# Side-chain preferences of a minibinder against an OmpA-OmpF porin

The surface covered by the binder was made up of a short helical stretch bearing exposed phenylalanines, a long loop rich in acidic residues, and the tip of a strand. It belongs to an OOP family OmpA-OmpF porin from Rhodobacterales, and the sequence used may represent one domain of that protein. All structures and binding effects described here were computed, and none was measured in an experiment.

Target sequence: MIRAAVVTALLCAWPAFAAELDLPSASMTATDSTPAGTVRLPEAPWAPGAAVPATEGAIRRSVFVVPEAGFTTLQLIAPMRDALGQDGYTQVFSCADAQCGGFDFRFQLDLIGEPDMHVDLGDYRYILMRKPGGDPHSVAMVASSAGRTGFVHVTEVSDSELRDIAVDPMPPETEVELAESPNISDVPDILETMTSTGRAVLADLQFGTGAATLDDEAYASLTALADWLDANPSARIVLVGHTDAVGSLAANTSLSQRRAEAVADRLRQRYGTDATQVQAAGAGYLAPLSSNLTAEGRAANRRVEVVLLSLEQ

Starting 66-residue minibinder: MKRNYDDKNYGKNMQTVRHTDDIIIYIIFEDGKIYLYRYDKITKEEEFIEEFDTLSEVEKKFRELV

Predicted complex (target, then binder):
């Protein structure tokens, strides 16, 4: 009598033993919008003579950069894919480099150009996700790298062309008692982090849940940043708002944009920062810093980052 | 036919195909042809590899190089 005893290694998913590895720290470095346009969103590998579906609508493109990390294309794209999946998007098509059709597939894509976006034509990944009735209804992602720097390009398509882009007007009723900002020395960590890695979290900023209004305080991070920008008139930055994954992508993109604009307005209005030095953008929930499955991770994701775009003489 | 790599030429008729810490492989589109180059970032030497009519031919050559 044989006993096939061996069996069963129970496959255990061990949430308690899951390594809490940090996600790729992606910074949005470029974005553009076309209020009514057409973009090619492939749904199948390239084939000679095959038509590529053209999708019409309001188009937003963004590039996220992960410096000096050496992540695989799957590691780069998975946080965005997973965040979209949690918001009800489903994968329509995905492929990697040769499975896509290689060089021919790559040049069907409508991407922001170099140097903002780089694609290694032998190592890239494409994912198209859709949510019928969603806003955006289509999201296409391309992940690749140049050297150790990771790149993810995101294309969002919405039915609404120029519907009210929700820019929250800066509320004028600021609280008042500002005068006694403590003599806190500048936070060299923020400026050093920004200049050495290209980005920094403005961790002292305070927003309520769902609120886009800054308290009327003197924030040490903004004082340091404003002084630095004044000393570096060729510098260009973008303030990028981020949310946790509670709510739709459209709502979170709007909220994060308004938060970034509130910070930009504070720099311009209180510190006189030159408007040409500061842009504002919202990344919604697409670039999480930590897991959205824990309260601590969600709190970490609710942030505004400064991203250094250029520093040229 | 040779083309010197120059970072200032991004977004013109040059496109990178592979960019590592040591090597850049790039193509130039010109007059209906595609020219494949390799640039060694350490020695600063540029090598013209071959010209092609199609992206599929370029890809086949690229995969032989890597």
């Amino acid at each position: 009598m044989i006993r096939a005893a061996v069996v069963t290694a129970l496959l255990c998913a061990w949430p308690a033993f899951a390594a809490e590895l940090d996600l790729p720290s992606a910074s949005m470095t470029a974005t553009d919008s076309t209020p009514a346009g057409t973009v090619r969103l492939p749904e199948a590998p390239w084939a000679p003579g095959a038509a590529v579906p053209a999708t019409e609508g309001a188009i937003r493109r963004s590039v996220f950069v992960v410096p000096e990390a050496g992540f695989t294309t799957l590691q780069l794209i998975a946080p965005m894919r997973d965040a979209l999946g949690q918001d009800g998007y489903t994968q329509v098509f995905s492929c990697a480099d040769a499975q896509c059709g290689g060089f021919d597939f790559r040049f069907q894509l409508d991407l922001i150009g170099e140097p903002d976006m780089h694609v290694d034509l032998g190592d890239y990944r494409y994912i198209l996700m859709r949510k019928p009735g969603g806003d955006p209804h289509s999201v296409a992602m391309v992940a690749s790298s140049a050297g150790r720097t990771g790149f993810v390009h995101v294309t969002e398509v919405s039915d609404s062309e120029l519907r009210d882009i929700a820019v929250d007007p800066m509320p004028p009723e600021t609280e008042v008692e500002l005068a006694e900002s403590p003599n806190i020395s500048d936070v060299p960590d923020i400026l050093e982090t920004m200049t050495s890695t290209g980005r920094a979290v403005l961790a002292d900023l305070q927003f309520g849940t769902g609120a886009a209004t800054l308290d009327d305080e003197a924030y040490a991070s903004l004082t340091a940043l404003a002084d630095w920008l004044d000393a570096n008139p060729s510098a260009r930055i973008v303030l990028v708002g981020h949310t946790d994954a509670v709510g739709s992508l459209a709502a979170n993109t709007s909220l994060s944009q308004r938060r970034a604009e509130a910070v930009a307005d504070r720099l311009r209005q209180r510190y006189g920062t030159d408007a040409t030095q500061v842009q504002a953008a919202g990344a919604g929930y697409l670039a999480p810093l930590s897991s959205n499955l824990t309260a601590e991770g969600r709190a970490a994701n609710r942030r505004v980052e400064v991203v250094l775009l250029s520093l040229e003489q | 036919m040779k083309r010197n790599y120059d970072d200032k030429n991004y977004g013109k008729n040059m496109q990178t195909v592979r960019h590592t810490d040591d090597i850049i492989i790039y193509i130039i589109f010109e007059d209906g042809k595609i020219y494949l180059y390799r640039y060694d970032k350490i020695t600063k030497e540029e090598e013209f590899i071959e010209e092609f009519d199609t992206l599929s031919e370029v890809e086949k050559k690229f995969r032989e190089l890597v």

In the starting model, the binder's first strand ran along the target loop from Glu114 to Leu121 and reached target Ala146 and Gly147. The binder's helix lay against target Phe103 and Phe107, and its second strand also met Phe107. Each step made one swap in the current lead, the best design up to that point, and was judged against it.

## The first strand and the loop before it

The first step, Y10H, replaced a tyrosine in a binder loop that rested against target Glu114, Pro115 and His118. Predicted binding was about the same, and the swap was not kept. The histidine held no steady contact with the target, while binder Gln15 gained a hydrogen bond to Glu114. The tyrosine's contacts may have contributed little, or the new bond may have offset their loss.

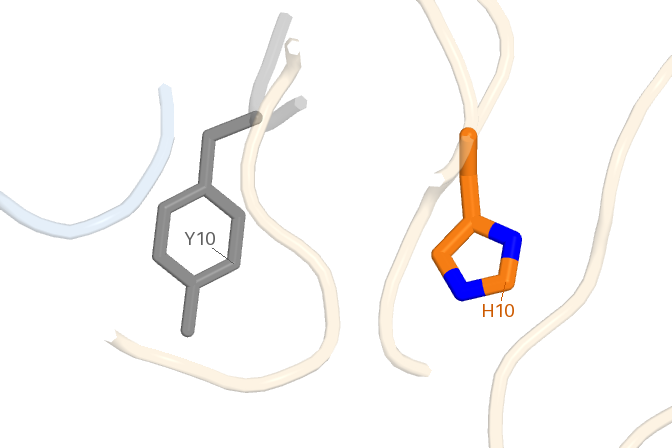
The Y10H site, with the old binder overlaid on the new pose, the old side chain in gray and the new in orange; no target residue, blue in these close-ups, is near enough to be drawn. Only one of the repeated predictions is pictured each time, with dashes for its possible hydrogen bonds; the text counts only contacts that most of the models share.

T16V altered the first strand, where the threonine lay against target Glu114 and hydrogen-bonded to it through both backbone and side chain. The swap was predicted to impair binding and was discarded. Valine touched target Glu114 and His118 without those hydrogen bonds, and binder Tyr10 lost touch with His118. Valine resembles threonine in shape but has a methyl in place of the hydroxyl, probably a less suitable neighbor for a carboxylate.

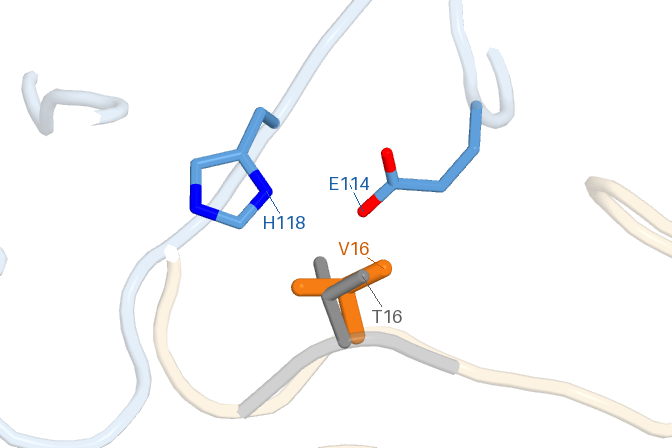
T16V beside target Glu114 and His118.

The next step, T16Y, put a large aromatic residue in place of the same Glu114-bonded threonine. Expected affinity hardly changed, so the current lead stood. Like valine, tyrosine contacted target Glu114 and His118, gave up the hydrogen bonds, and left binder Tyr10 out of contact with His118. Losing those bonds therefore could not fully explain the valine result. The broader ring may have compensated, although the contacts did not distinguish the variants.

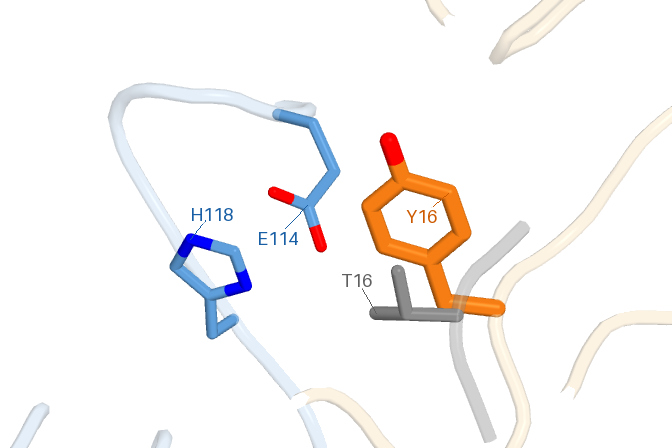
T16Y with target Glu114 and His118.

One position earlier in the strand, Q15L exchanged a glutamine that leaned on target Phe107. This variant was a poorer predicted binder and was dropped. Leucine kept the Phe107 contact and also reached target Glu114. A position between an aromatic ring and an acid may suit glutamine, which offers methylene groups to one and a polar amide to the other.

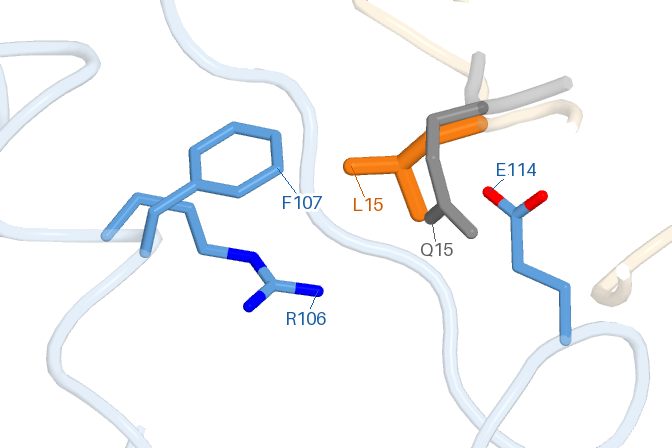
Q15L among target Arg106, Phe107 and Glu114.

Y10N returned to the loop tyrosine and its contacts with target Glu114, Pro115 and His118. The swap left predicted binding essentially unchanged and was not adopted. Asparagine traded the ring's packing for a hydrogen bond to Glu114. Together with the histidine result, this suggested that position 10 did not need a large aromatic side chain.

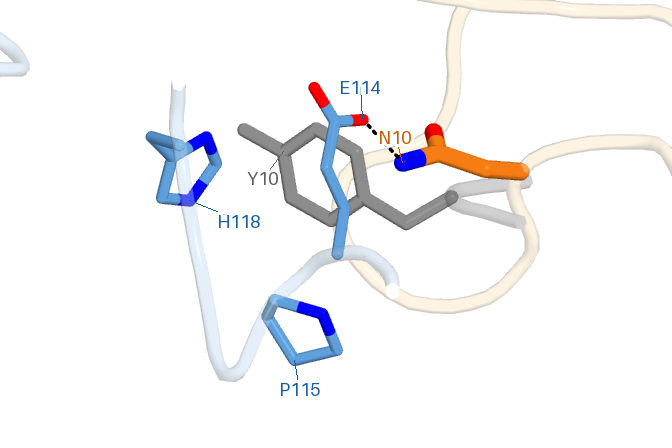
Y10N near target Glu114, Pro115 and His118.

## The helix and the second strand

In the binder's helix, E59L replaced a glutamate that sat against target Gly102 and Phe103 and hydrogen-bonded to the Phe103 backbone. It was expected to reduce affinity sharply and was rejected. The variant could not be placed on the target with confidence, so no new contacts could be assigned. A carboxylate can accept a hydrogen bond from an exposed backbone NH, as often happens near the start of a helix, and leucine's inability to do so was a likely cause.

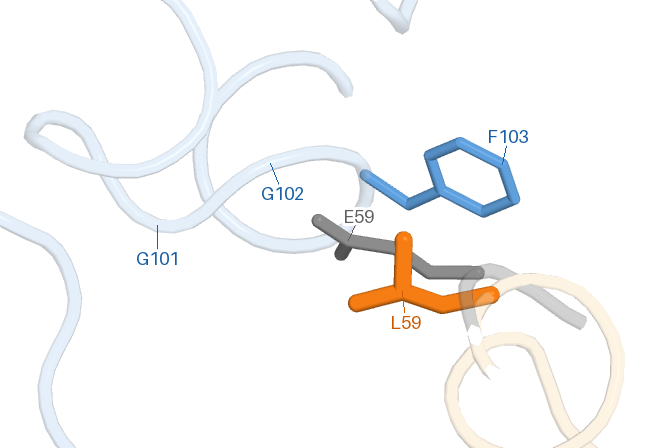
E59L with target Gly101, Gly102 and Phe103.

I24V removed a methylene group from a second-strand residue that had no steady contact with the target. This swap was predicted to improve binding, and the variant became the current lead. Valine made no steady contact either. Binder Gln15 gained a hydrogen bond to target Glu114, but that bond had also appeared with Y10H without a net benefit. The contacts thus left the improvement unexplained, though a small adjustment within the binder's fold was possible.

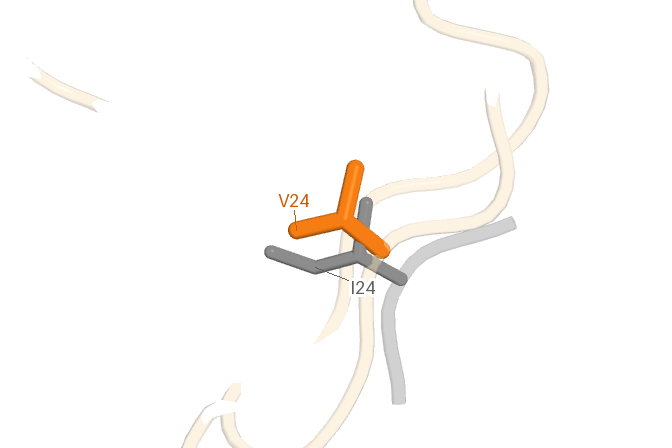
The I24V site, with no target residue close enough to be drawn.

On the Val24 background, E59K reversed the charge of the helix glutamate, which still touched target Phe103 and bonded to its backbone. The result was a far poorer predicted binder, and glutamate was retained. No reliable bound arrangement emerged. Lysine is polar, but its ammonium group cannot accept a hydrogen bond, which suggested that polarity alone was not enough here.

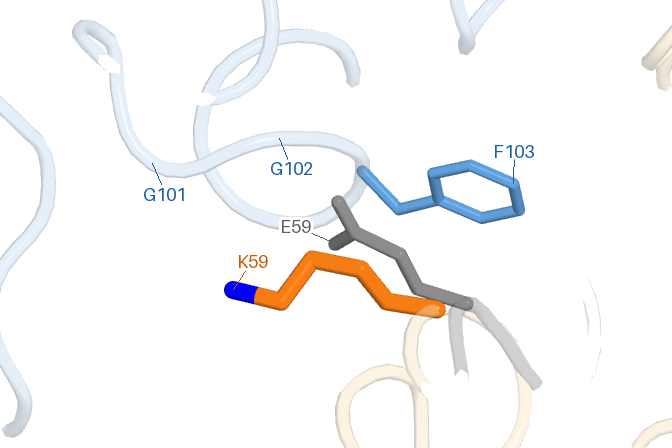
The E59K variant overlaid on the earlier design's pose, with target Gly101, Gly102 and Phe103.

## Around target Gly147 and Phe103

D21S changed an aspartate in the loop between the binder's first and second strands, where it only grazed target Gly147 and Arg148. It made no appreciable difference to predicted binding and was set aside. Serine merely brushed Gly147. The negative charge apparently contributed little, despite the nearby arginine.

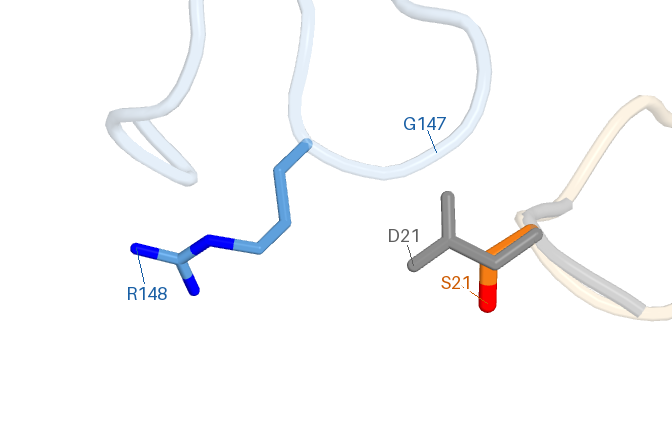
D21S near target Gly147 and Arg148.

D21E lengthened the same loosely engaged aspartate while keeping its charge. Expected affinity again stayed level, and the current lead was unchanged. Glutamate reached far enough to lie against target Arg148, but no salt bridge appeared. At the rim of an interface, where water competes for charged groups, such a contact may be worth little.

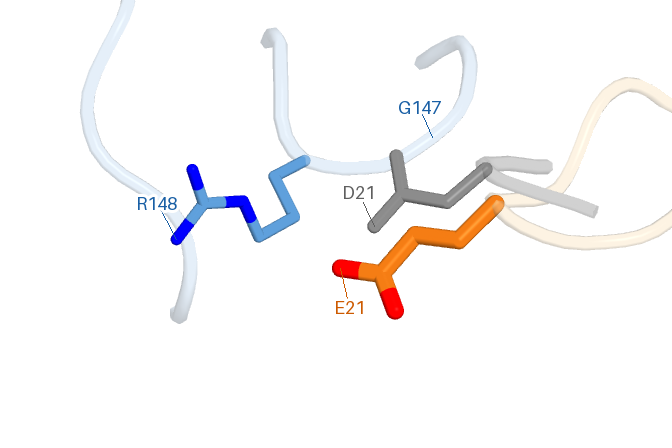
E21 in the D21E variant, with target Gly147 and Arg148.

E59F placed an aromatic ring where the helix glutamate met target Phe103 and its backbone. The swap was predicted to impair binding severely and was not carried forward. Phenylalanine contacted target Ala98, Gly102 and Phe103, but the backbone hydrogen bond was gone. Elsewhere, binder Asp21 bonded to the backbone of target Arg148, binder Phe62 reached target Leu121, and binder Leu55 lost contact with target Asp104. Leucine, lysine and phenylalanine all lack a side-chain acceptor, which pointed to that hydrogen bond as something extra packing could not replace.

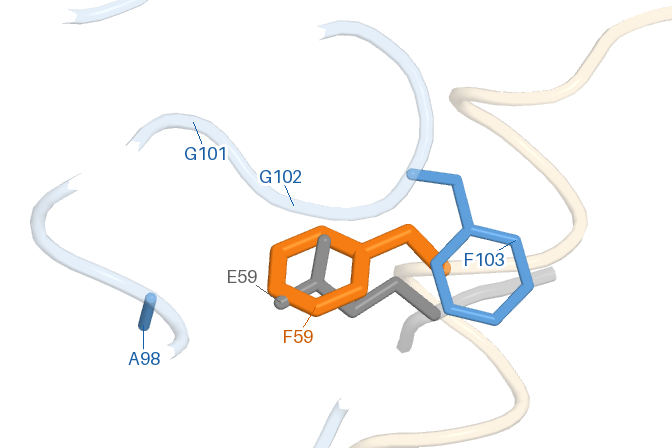
E59F among target Ala98, Gly101, Gly102 and Phe103.

Back in the first strand, H19I replaced a histidine that touched target Ala146 and formed a backbone-to-backbone hydrogen bond with target Gly147. The swap was expected to enhance affinity, and it joined I24V in the current lead. Isoleucine preserved both interactions and added contact with target His118. Its branched, nonpolar side chain favors a strand conformation and may have filled the space between Ala146 and His118 more snugly.

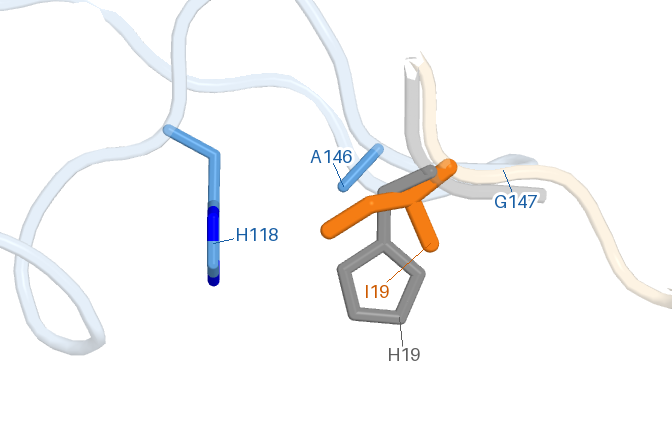
H19I with target His118, Ala146 and Gly147.

R3Y changed a loop arginine near the binder's N-terminus that had no steady contact with the target. The variant was neither a better nor a poorer predicted binder, and arginine stayed. Tyrosine also made no lasting contact, consistent with a position outside the interface.

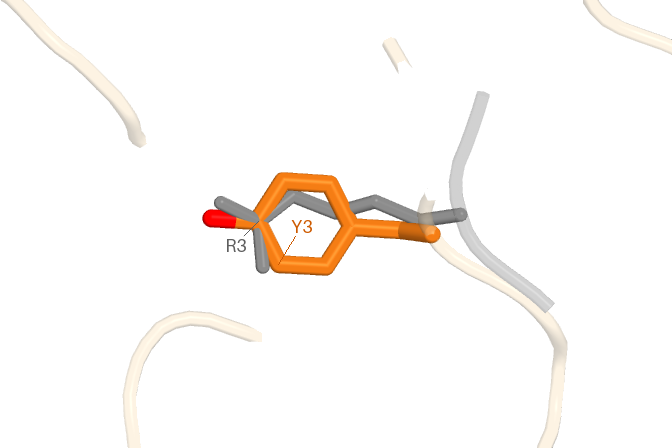
The R3Y site, where no target residue is near enough to be shown.

F62L shrank a phenylalanine in the binder's helix that rested against target Phe103. A large reduction in affinity was predicted, and the swap was rejected. The model gave no dependable placement for this variant. Leucine is hydrophobic but smaller and not flat, so it probably could not reproduce the ring's fit against Phe103 or its support of the surrounding binder side chains.

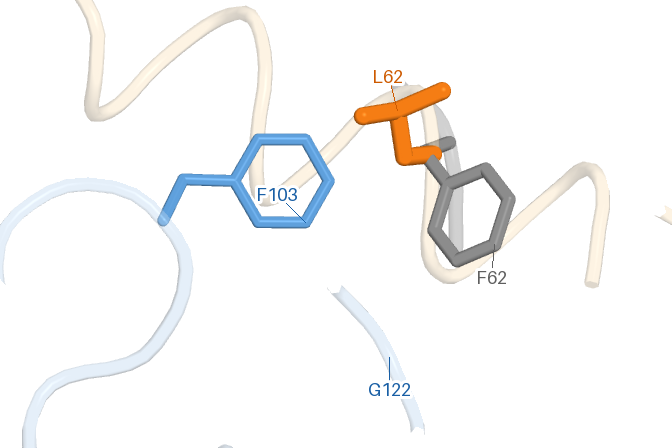
The F62L variant overlaid on the earlier design's pose, with target Phe103 and Gly122.

## What the target surface favors

The best design overall carried H19I+I24V. It was a better predicted binder than the starting design, and its interface was modelled with confidence.

Final sequence: MKRNYDDKNYGKNMQTVRITDDIVIYIIFEDGKIYLYRYDKITKEEEFIEEFDTLSEVEKKFRELV

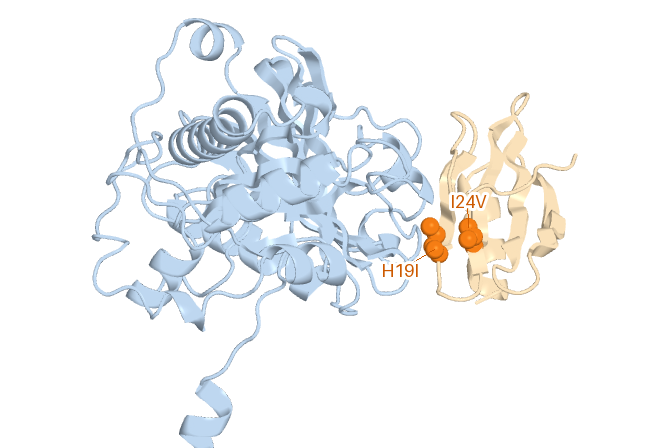
The whole final complex, with the target in pale blue, the binder in pale orange and the side chains that differ from the start as orange spheres.

The predictions favored a hydrophobic face over target Phe103 and Phe107, supplied by binder Val17, Ile27, Phe29, Leu55, Val58 and Phe62. Alongside it, binder Val17 bonded to the backbone of target Leu121, binder Arg18 formed a salt bridge with target Asp120, and binder Ser56 hydrogen-bonded to target Asp104. Of these binder positions, only 62 was varied, so the others' roles rested on modelled contacts alone.

The strongest predicted preferences were for a hydrogen-bond acceptor, glutamate, at binder position 59 and an aromatic ring at 62, both directed at target Phe103. Isoleucine was favored over histidine at 19, and valine over isoleucine at 24, the latter for reasons the contacts did not reveal. Near target Glu114, glutamine suited binder position 15, while threonine or tyrosine served at 16. Binder positions 3, 10 and 21 tolerated the swaps tried without gaining from them. The predictions argued against leucine at 15 or 62, valine at 16, and nonpolar or positively charged replacements for Glu59, even where a swap added contacts.